Side-chain preferences of a minibinder against a DUF1599 protein

The target is a DUF1599 domain-containing protein from a Bacteroidota bacterium. Its sequence is: MGALPNSGQAFLTRTFVVVLPPAYEDWARQAQAVFRAKRNQYGESWAELSFPSLVDLLYIKAQRIRTLLQQGGRPATGESPLHDWLALANYAALAALHLTDGYNHSHIEEGLATLHQEAQALLERKNADYGGAWRHMRPLAFIEFILMKLARIRQMDGDLPQNAPTIRDNLLDIINYAFLYLVRYGDTSVAA

The site is formed mainly by helices, with adjoining loops, and mixes aromatic and methionine side chains with charged ones, most of them basic. The starting design is a helical minibinder of 64 residues: MKSVDERIEILKNSKPKDLDELISLIEKIFFEFVGETGLETEEAQEEEVELMSKMVKVFKEFMQ

In silico complex, binder last:
Amino acid sequence: MGALPNSGQAFLTRTFVVVLPPAYEDWARQAQAVFRAKRNQYGESWAELSFPSLVDLLYIKAQRIRTLLQQGGRPATGESPLHDWLALANYAALAALHLTDGYNHSHIEEGLATLHQEAQALLERKNADYGGAWRHMRPLAFIEFILMKLARIRQMDGDLPQNAPTIRDNLLDIINYAFLYLVRYGDTSVAA
Amino acid sequence: MKSVDERIEILKNSKPKDLDELISLIEKIFFEFVGETGLETEEAQEEEVELMSKMVKVFKEFMQ
Repeated sequence: MGALPNSGQAFLTRTFVVVLPPAYEDWARQAQAVFRAKRNQYGESWAELSFPSLVDLLYIKAQRIRTLLQQGGRPATGESPLHDWLALANYAALAALHLTDGYNHSHIEEGLATLHQEAQALLERKNADYGGAWRHMRPLAFIEFILMKLARIRQMDGDLPQNAPTIRDNLLDIINYAFLYLVRYGDTSVAA
Repeated sequence: MKSVDERIEILKNSKPKDLDELISLIEKIFFEFVGETGLETEEAQEEEVELMSKMVKVFKEFMQ
């Protein structure tokens, strides 16, 4: 347990070499395209949703996804379930932007792209520790982790100034779980 | 390799100070299990489901 040069620290030196797949960036671009389409359709009112409303919408989407997965995961209406995962990523990004110093609605698309770069950097650090475990994860595992992060955010949002950095990191984790699901189960050629 | 029950005992005995610590440990335990097994057998795939279910139960109990 002490400062052993070769035994107590050995597990910290063993790392998996994990390559972030190229499809991750493709899904980030798709999320940005969906964001632009929603903004064009609804104007600025969509981008101006309050932080608590965004958290509520995240919960609604995540719970719907979990219910569908528990029922066998088949889309009965013909609408792609992938749109719900892209919506999760976009609502989480908007919520994180509300917690970002210097955020300006007039530069929201640039802010979104920068936030995606931050999320990717965080994922690359965590991926080195976890050895690409997401490649084997079932859909339900992704959504349960997202719901755990959302529960934590709701616990903290009563003291937003003090808790904002931690909440923001949890939102980045939600973005990344959504994108990793899309990488594993999505097909970028059919996503609209 | 640790059993699902042993991993749950590790989780329960960790005594995390807050929900952030608990979630991080759940992620670590789950990802270590997935990395060790590769989920290559039906038994490992069944154990994945059991492990996640029990970890969610621990999470919900902590929330009380």

The binder meets the site with its second and third helices and the loop between them. All complexes described here are computed models, and the outcomes drawn from them are predictions rather than measurements. Each variant is made from, and compared with, the best design so far, called the working design.

1. Swapping binder Glu27 to Asp and Leu39 to Ala gives a variant predicted to bind more weakly. In the starting design, Glu27 on the second helix lies against target Phe145, forms a salt bridge with Lys149 and hydrogen-bonds to Tyr177, while Leu39 in the binder's loop rests on target His136. Both replacements are shorter and may fail to reach these partners, but the variant cannot be placed reliably on the target, and neither swap can be singled out. Both are dropped.

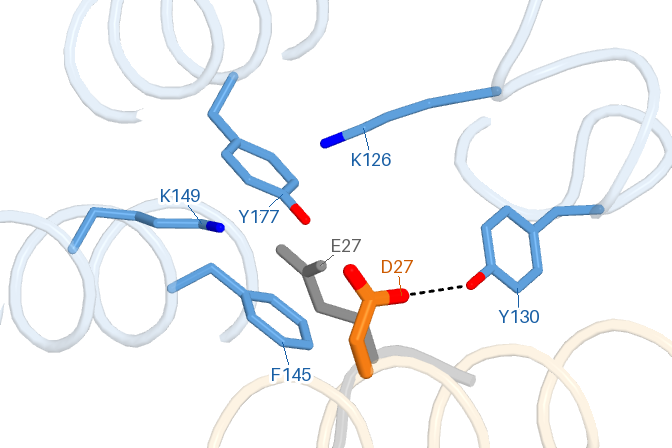
Binder Glu27 to Asp, with the old side chain gray, the new one orange, and target residues including Phe145, Lys149 and Tyr177 blue. Throughout, dashed lines are the polar contacts of just the one model drawn; the discussion ignores those that don't recur across predictions.

2. With binder Asp20 changed to Phe, predicted affinity is lower. Asp20, on the second helix, forms a salt bridge with target Arg152. The variant has no dependable modelled position, but an uncharged ring cannot preserve that pairing, which is a plausible cause of the loss. Asp20 stays.

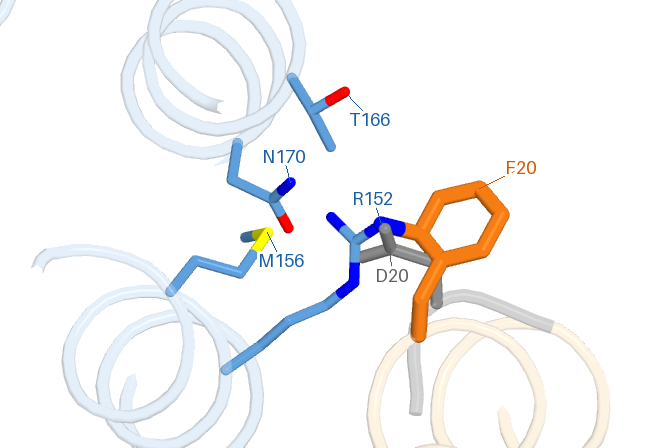
Binder Asp20 to Phe, near target Arg152, Met156, Thr166 and Asn170.

3. The swap of binder Gly35 to Phe is favored by the calculation. Neither residue makes a lasting contact with the target, and the backbone hydrogen bond from binder Gly38 to target His136 disappears, so the contacts do not explain the gain. Replacing a flexible glycine may steady the second helix. Phe35 enters the working design.

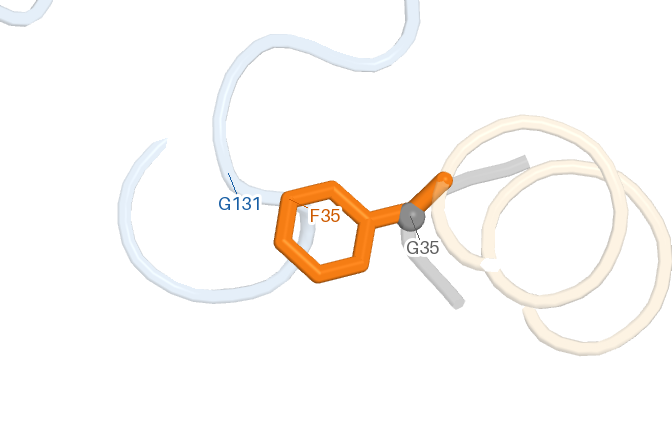
Binder Gly35 to Phe, shown with target Gly131.

4. The variant combining binder Glu27 to Asp with Val49 to Tyr is expected to be a much weaker binder. Val49, on the third helix, only grazes target Arg138, whereas Glu27 bonds to target Lys149 and Tyr177. No trustworthy complex emerges to show the new contacts. Asp keeps the charge but is one methylene shorter, and its presence in a second unfavorable pair suggests that reach matters, although the tyrosine may contribute. Neither swap is kept.

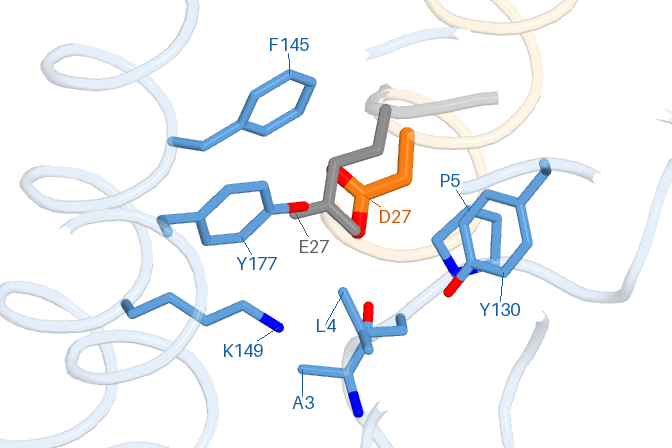
Binder Glu27 to Asp, with target residues including Tyr130, Phe145, Lys149 and Tyr177.

5. When binder Phe31 goes to Tyr and Glu48 to Leu, predicted affinity is far lower. Phe31, on the second helix, sits among target Tyr130, Ala133, Met137, Phe145 and Tyr177. Binder Glu48, on the third, forms a salt bridge with target Arg138. Burying a hydroxyl in a largely nonpolar pocket could be costly, as could removing the charge pair, but the variant's placement is too uncertain to tell. The working design is unchanged.

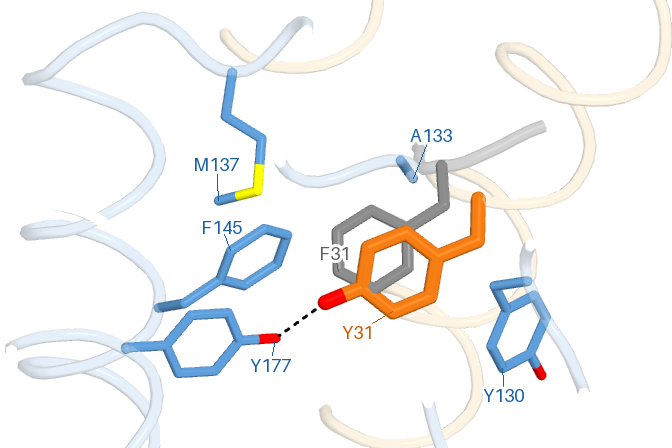
Binder Phe31 to Tyr, among target Tyr130, Ala133, Met137, Phe145 and Tyr177.

6. Changing Leu39 to Gly and Glu40 to Asp in the binder's loop yields a variant predicted to bind much more tightly. Gly39, like the leucine before it, only brushes target His136, and Asp40 adds a faint touch there where Glu40 had no stable contact. More happens nearby. Binder Gly38 regains its backbone hydrogen bond to His136, and binder Gln45 gains a hydrogen bond to target Arg138. Binder Glu48 now meets target Met137, though it loses its salt bridge with Arg138. Glycine and aspartate both suit turns, so the pair may let the loop settle better against the target. Both are carried forward.

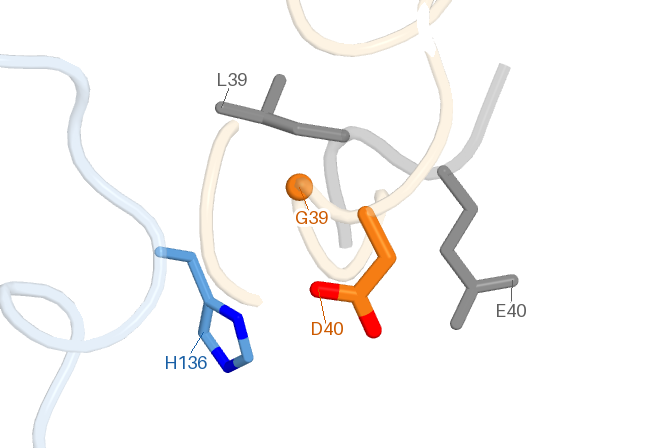
Binder Leu39 to Gly and Glu40 to Asp, beside target His136.

7. Binder Glu27 to Ile, as a single swap, is strongly disfavored by the calculation. Isoleucine still touches target Phe145 but cannot form the bonds to Lys149 and Tyr177. The loss spreads along the helix, as binder Ile26, Phe30 and Phe31 part from target Phe145, Met137 and Tyr177, respectively. The glutamate's polar bonds therefore seem to help seat its nonpolar neighbors, and it is retained.

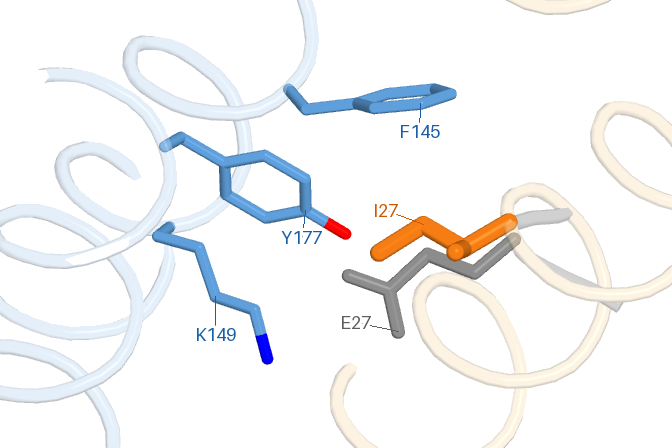
Binder Glu27 to Ile, facing target Phe145, Lys149 and Tyr177.

8. Swapping Gln45 to Ala and Glu48 to Gln on the binder's third helix leaves predicted affinity about the same. Ala45 leans on target Arg138 where the glutamine made a hydrogen bond. Gln48 keeps the glutamate's contacts with target Met137 and Arg138 and adds a hydrogen bond to the backbone of His136, while binder Phe30 loses touch with Met137. Gains and losses may cancel, and a charge at position 48 appears dispensable. The swaps are not adopted.

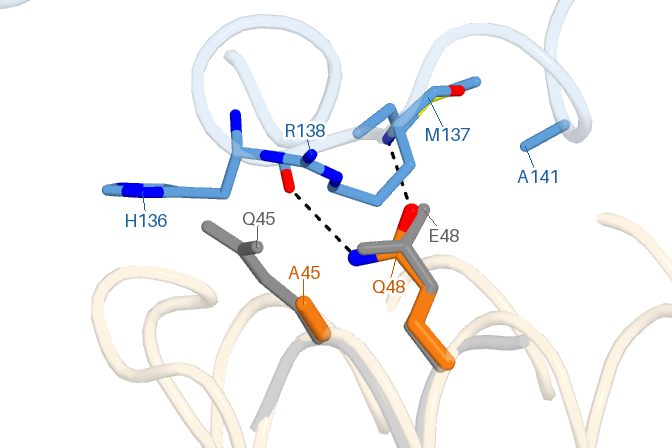
Binder Glu48 to Gln and Gln45 to Ala, with target His136, Met137, Arg138 and Ala141.

9. With binder Leu19 changed to Val and Val49 to Ala, the variant is expected to be a stronger binder. On the second helix, Val19 keeps the leucine's contact with target Arg152 but not that with Gln155, and binder Met63 now lies against target Ala151 and Gln155. Ala49 is as marginal to target Arg138 as the valine was. Smaller side chains may allow a closer fit, though the gain cannot be assigned to either one. Both join the working design.

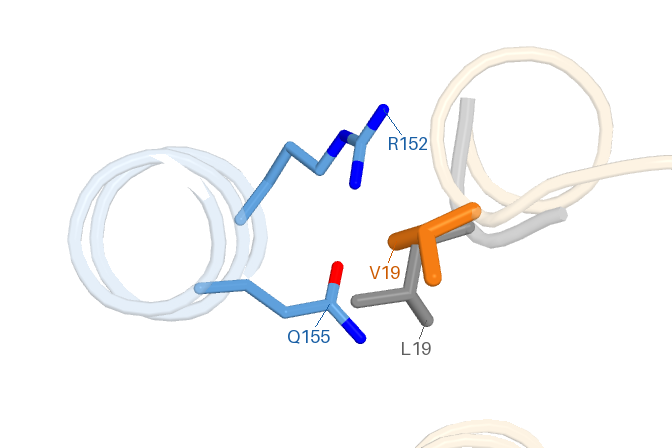
Binder Leu19 to Val, next to target Arg152 and Gln155.

10. Changing binder Glu27 to Leu gives a variant predicted to bind far more weakly. Like isoleucine, leucine keeps the contact with target Phe145 and forfeits the salt bridge and hydrogen bond. Binder Ile23, Ile26 and Lys28 also come away from target Lys149, Phe145 and Tyr130, respectively. Similar results from two differently branched side chains point to the missing carboxylate as the likely cause. The swap is discarded.

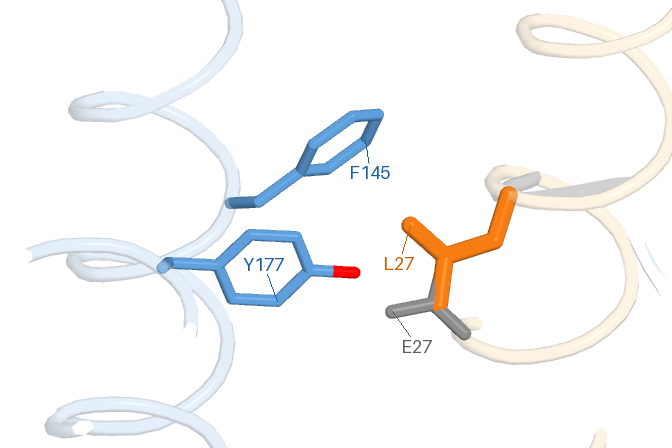
Binder Glu27 to Leu, with the old binder laid onto the new pose beside target Phe145 and Tyr177.

11. The pairing of binder Val19 to Ser with Glu27 to Asp is heavily disfavored by the calculation. The model cannot settle on a bound arrangement, so the fate of the old contacts is unknown. Serine offers less nonpolar surface to target Arg152, but Asp27 has now fared poorly alongside three different swaps, which suggests that it is too short to engage both target Lys149 and Tyr177. The working design stands.

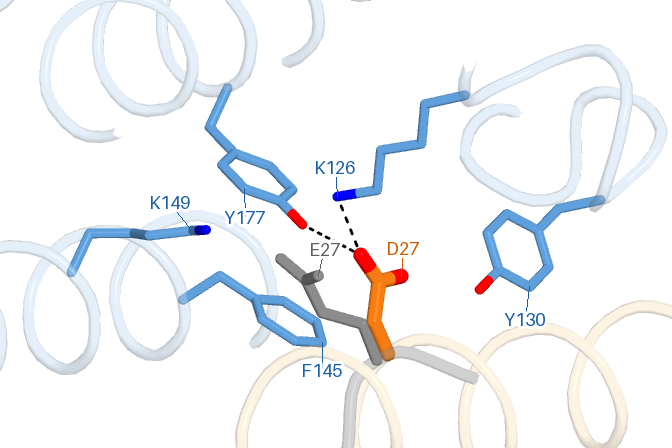
Binder Glu27 to Asp, amid target Lys126, Tyr130, Phe145, Lys149 and Tyr177.

12. Returning binder Val19 to Leu while swapping Ser53 to Arg makes little difference to predicted affinity. Leu19 touches target Arg152 as the valine does, and position 53 on the third helix has no persistent target contact in either form. Binder Met63 loses its contacts with target Ala151 and Gln155, which suggests that they are not essential. Neither swap is taken up.

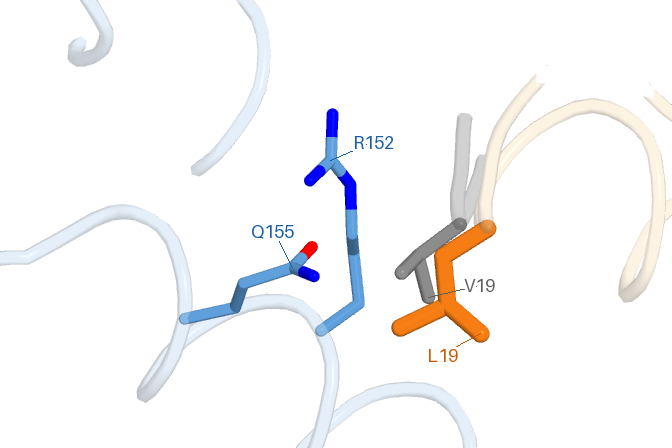
Binder Val19 to Leu, alongside target Arg152 and Gln155.

13. With binder Lys28 swapped to Arg, the variant is predicted to bind about as tightly as the working design. Both long, basic side chains extend from the second helix to lie on target Tyr130, and they appear interchangeable there. Lys28 remains.

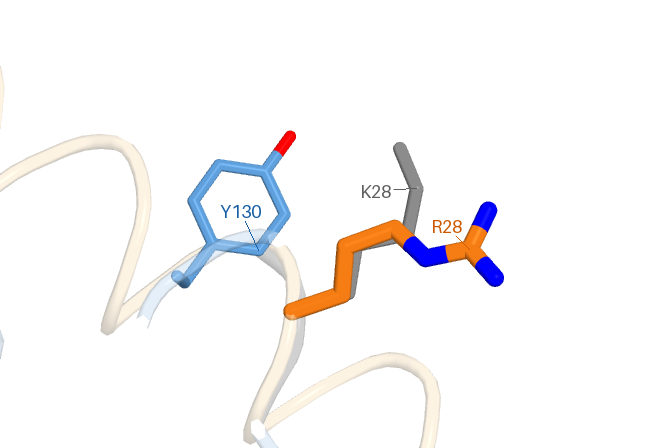
Binder Lys28 to Arg, beside target Tyr130.

14. Binder Ala49 to Tyr is neither favored nor disfavored by the calculation. Where alanine skims target Arg138, tyrosine reaches target Leu140. The binder's loop gains a Gly39 backbone hydrogen bond and an Asp40 salt bridge, both to Arg138, while binder Met63 loses target Gln155. The added contacts bring no net benefit, and Ala49 stays. This tolerance of tyrosine also suggests that Asp27 was the main liability in variant 4, although the background differs.

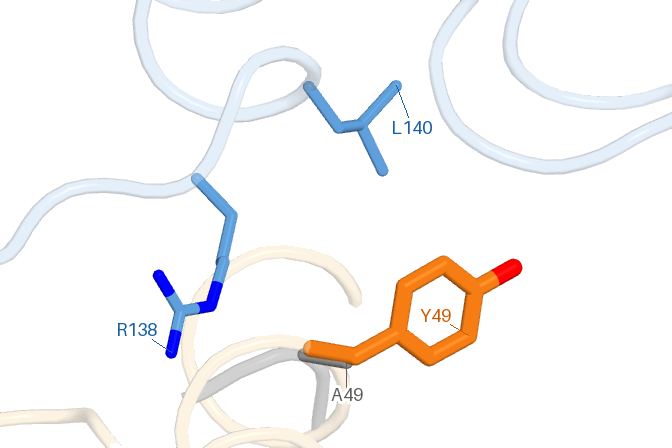
Binder Ala49 to Tyr, with target Arg138 and Leu140.

15. After the swaps of Ile26 to Val and Phe30 to Asn on the binder's second helix, predicted affinity is much lower. Val26 preserves the isoleucine's contacts with target Phe145 and Met148. Phe30 spans target Met137, Ala141 and Phe145, whereas the small, polar Asn30 reaches only Phe145. Uncovering this nonpolar patch is the likelier cause, although the swaps are not tested separately. Both are rejected.

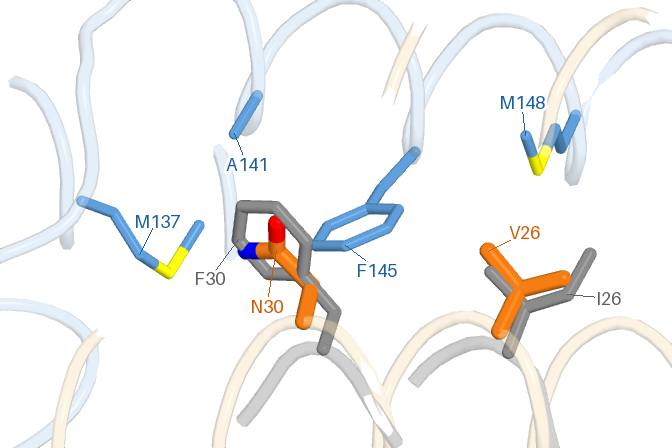
Binder Phe30 to Asn and Ile26 to Val, opposite target Met137, Ala141, Phe145 and Met148.

16. The variant carrying binder Val34 to Gly and Phe35 to Tyr is expected to be a weaker binder. Val34, late in the second helix, rests on target Ala133 and His136, but glycine keeps only a glancing contact with His136. Tyr35 loses the phenylalanine's light touch on target Gly131. Reduced packing and a more flexible helix could both contribute, and neither swap is kept.

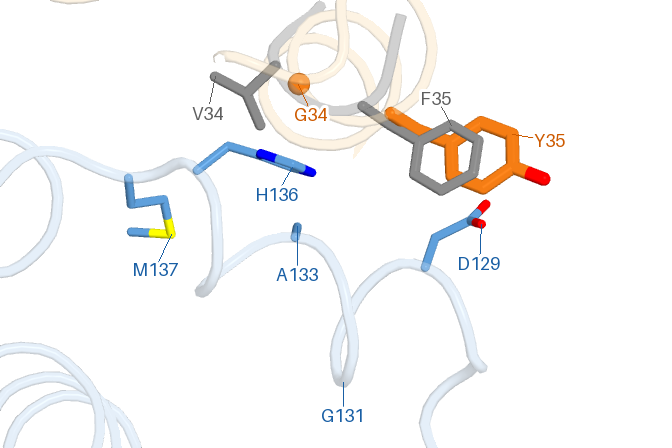
Binder Phe35 to Tyr and Val34 to Gly, with target residues including Gly131, Ala133 and His136.

17. Swapping binder Glu27 to Phe and Phe35 to Gln produces a variant predicted to bind much more weakly. Phe27 touches the same target residues as the glutamate, Phe145, Lys149 and Tyr177, but makes neither polar bond. Gln35 gains a hydrogen bond to the backbone of target Tyr130 and a contact with Ala133, while binder Ile23 and Lys28 lose target Lys149 and Tyr130, respectively. The effect of Gln35 is not isolated, but the result fits the view that filling the space at position 27 cannot replace its chemistry. Both swaps are dropped.

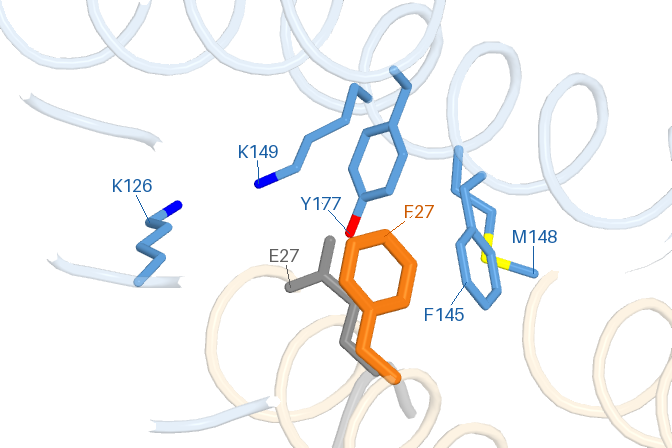
Binder Glu27 to Phe, with target residues including Phe145, Met148, Lys149 and Tyr177.

The best design overall is variant 9, which is predicted to bind much more tightly than the starting design and has a confidently modelled interface. It carries Leu19 to Val, Gly35 to Phe, Leu39 to Gly, Glu40 to Asp and Val49 to Ala, giving the sequence: MKSVDERIEILKNSKPKDVDELISLIEKIFFEFVFETGGDTEEAQEEEAELMSKMVKVFKEFMQ

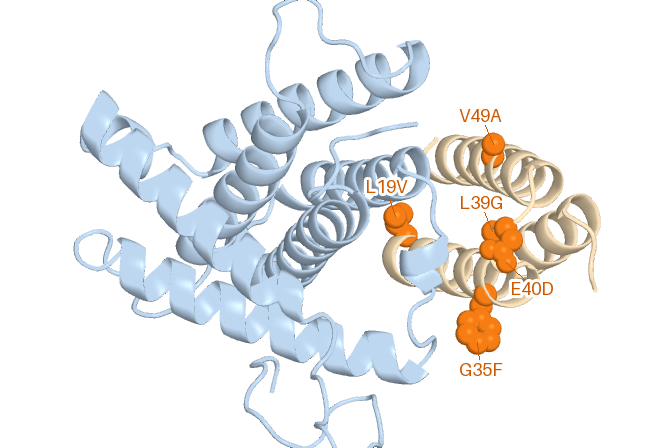
The whole final complex, with the target pale blue, the binder pale orange and the side chains that differ from the start as orange spheres.

Against this target, the predictions favor a second helix that combines nonpolar packing with well-placed acids. The clearest preference is for glutamate at binder position 27, reaching target Lys149 and Tyr177. Binder Asp20, paired with target Arg152, is also preferred to an aromatic ring. Binder Phe30 and Phe31 cover the surface around target Met137 and Phe145, with binder Val34 alongside, although the evidence for these three comes from paired swaps. Binder Ile23, Ile26, Met52 and Phe59 extend the modelled nonpolar face around target Phe145 and Met148.

Away from this core, the predictions favor Phe over Gly at binder position 35, Gly39 together with Asp40 in the loop, and Val19 together with Ala49. Positions 28, 45, 48, 49 and 53 each accept at least one swap with little predicted effect. The changes to avoid are shortening the acid at position 27, replacing it or Asp20 with a hydrophobic side chain and, less certainly, adding polarity at positions 30 and 31 or removing the side chain at position 34.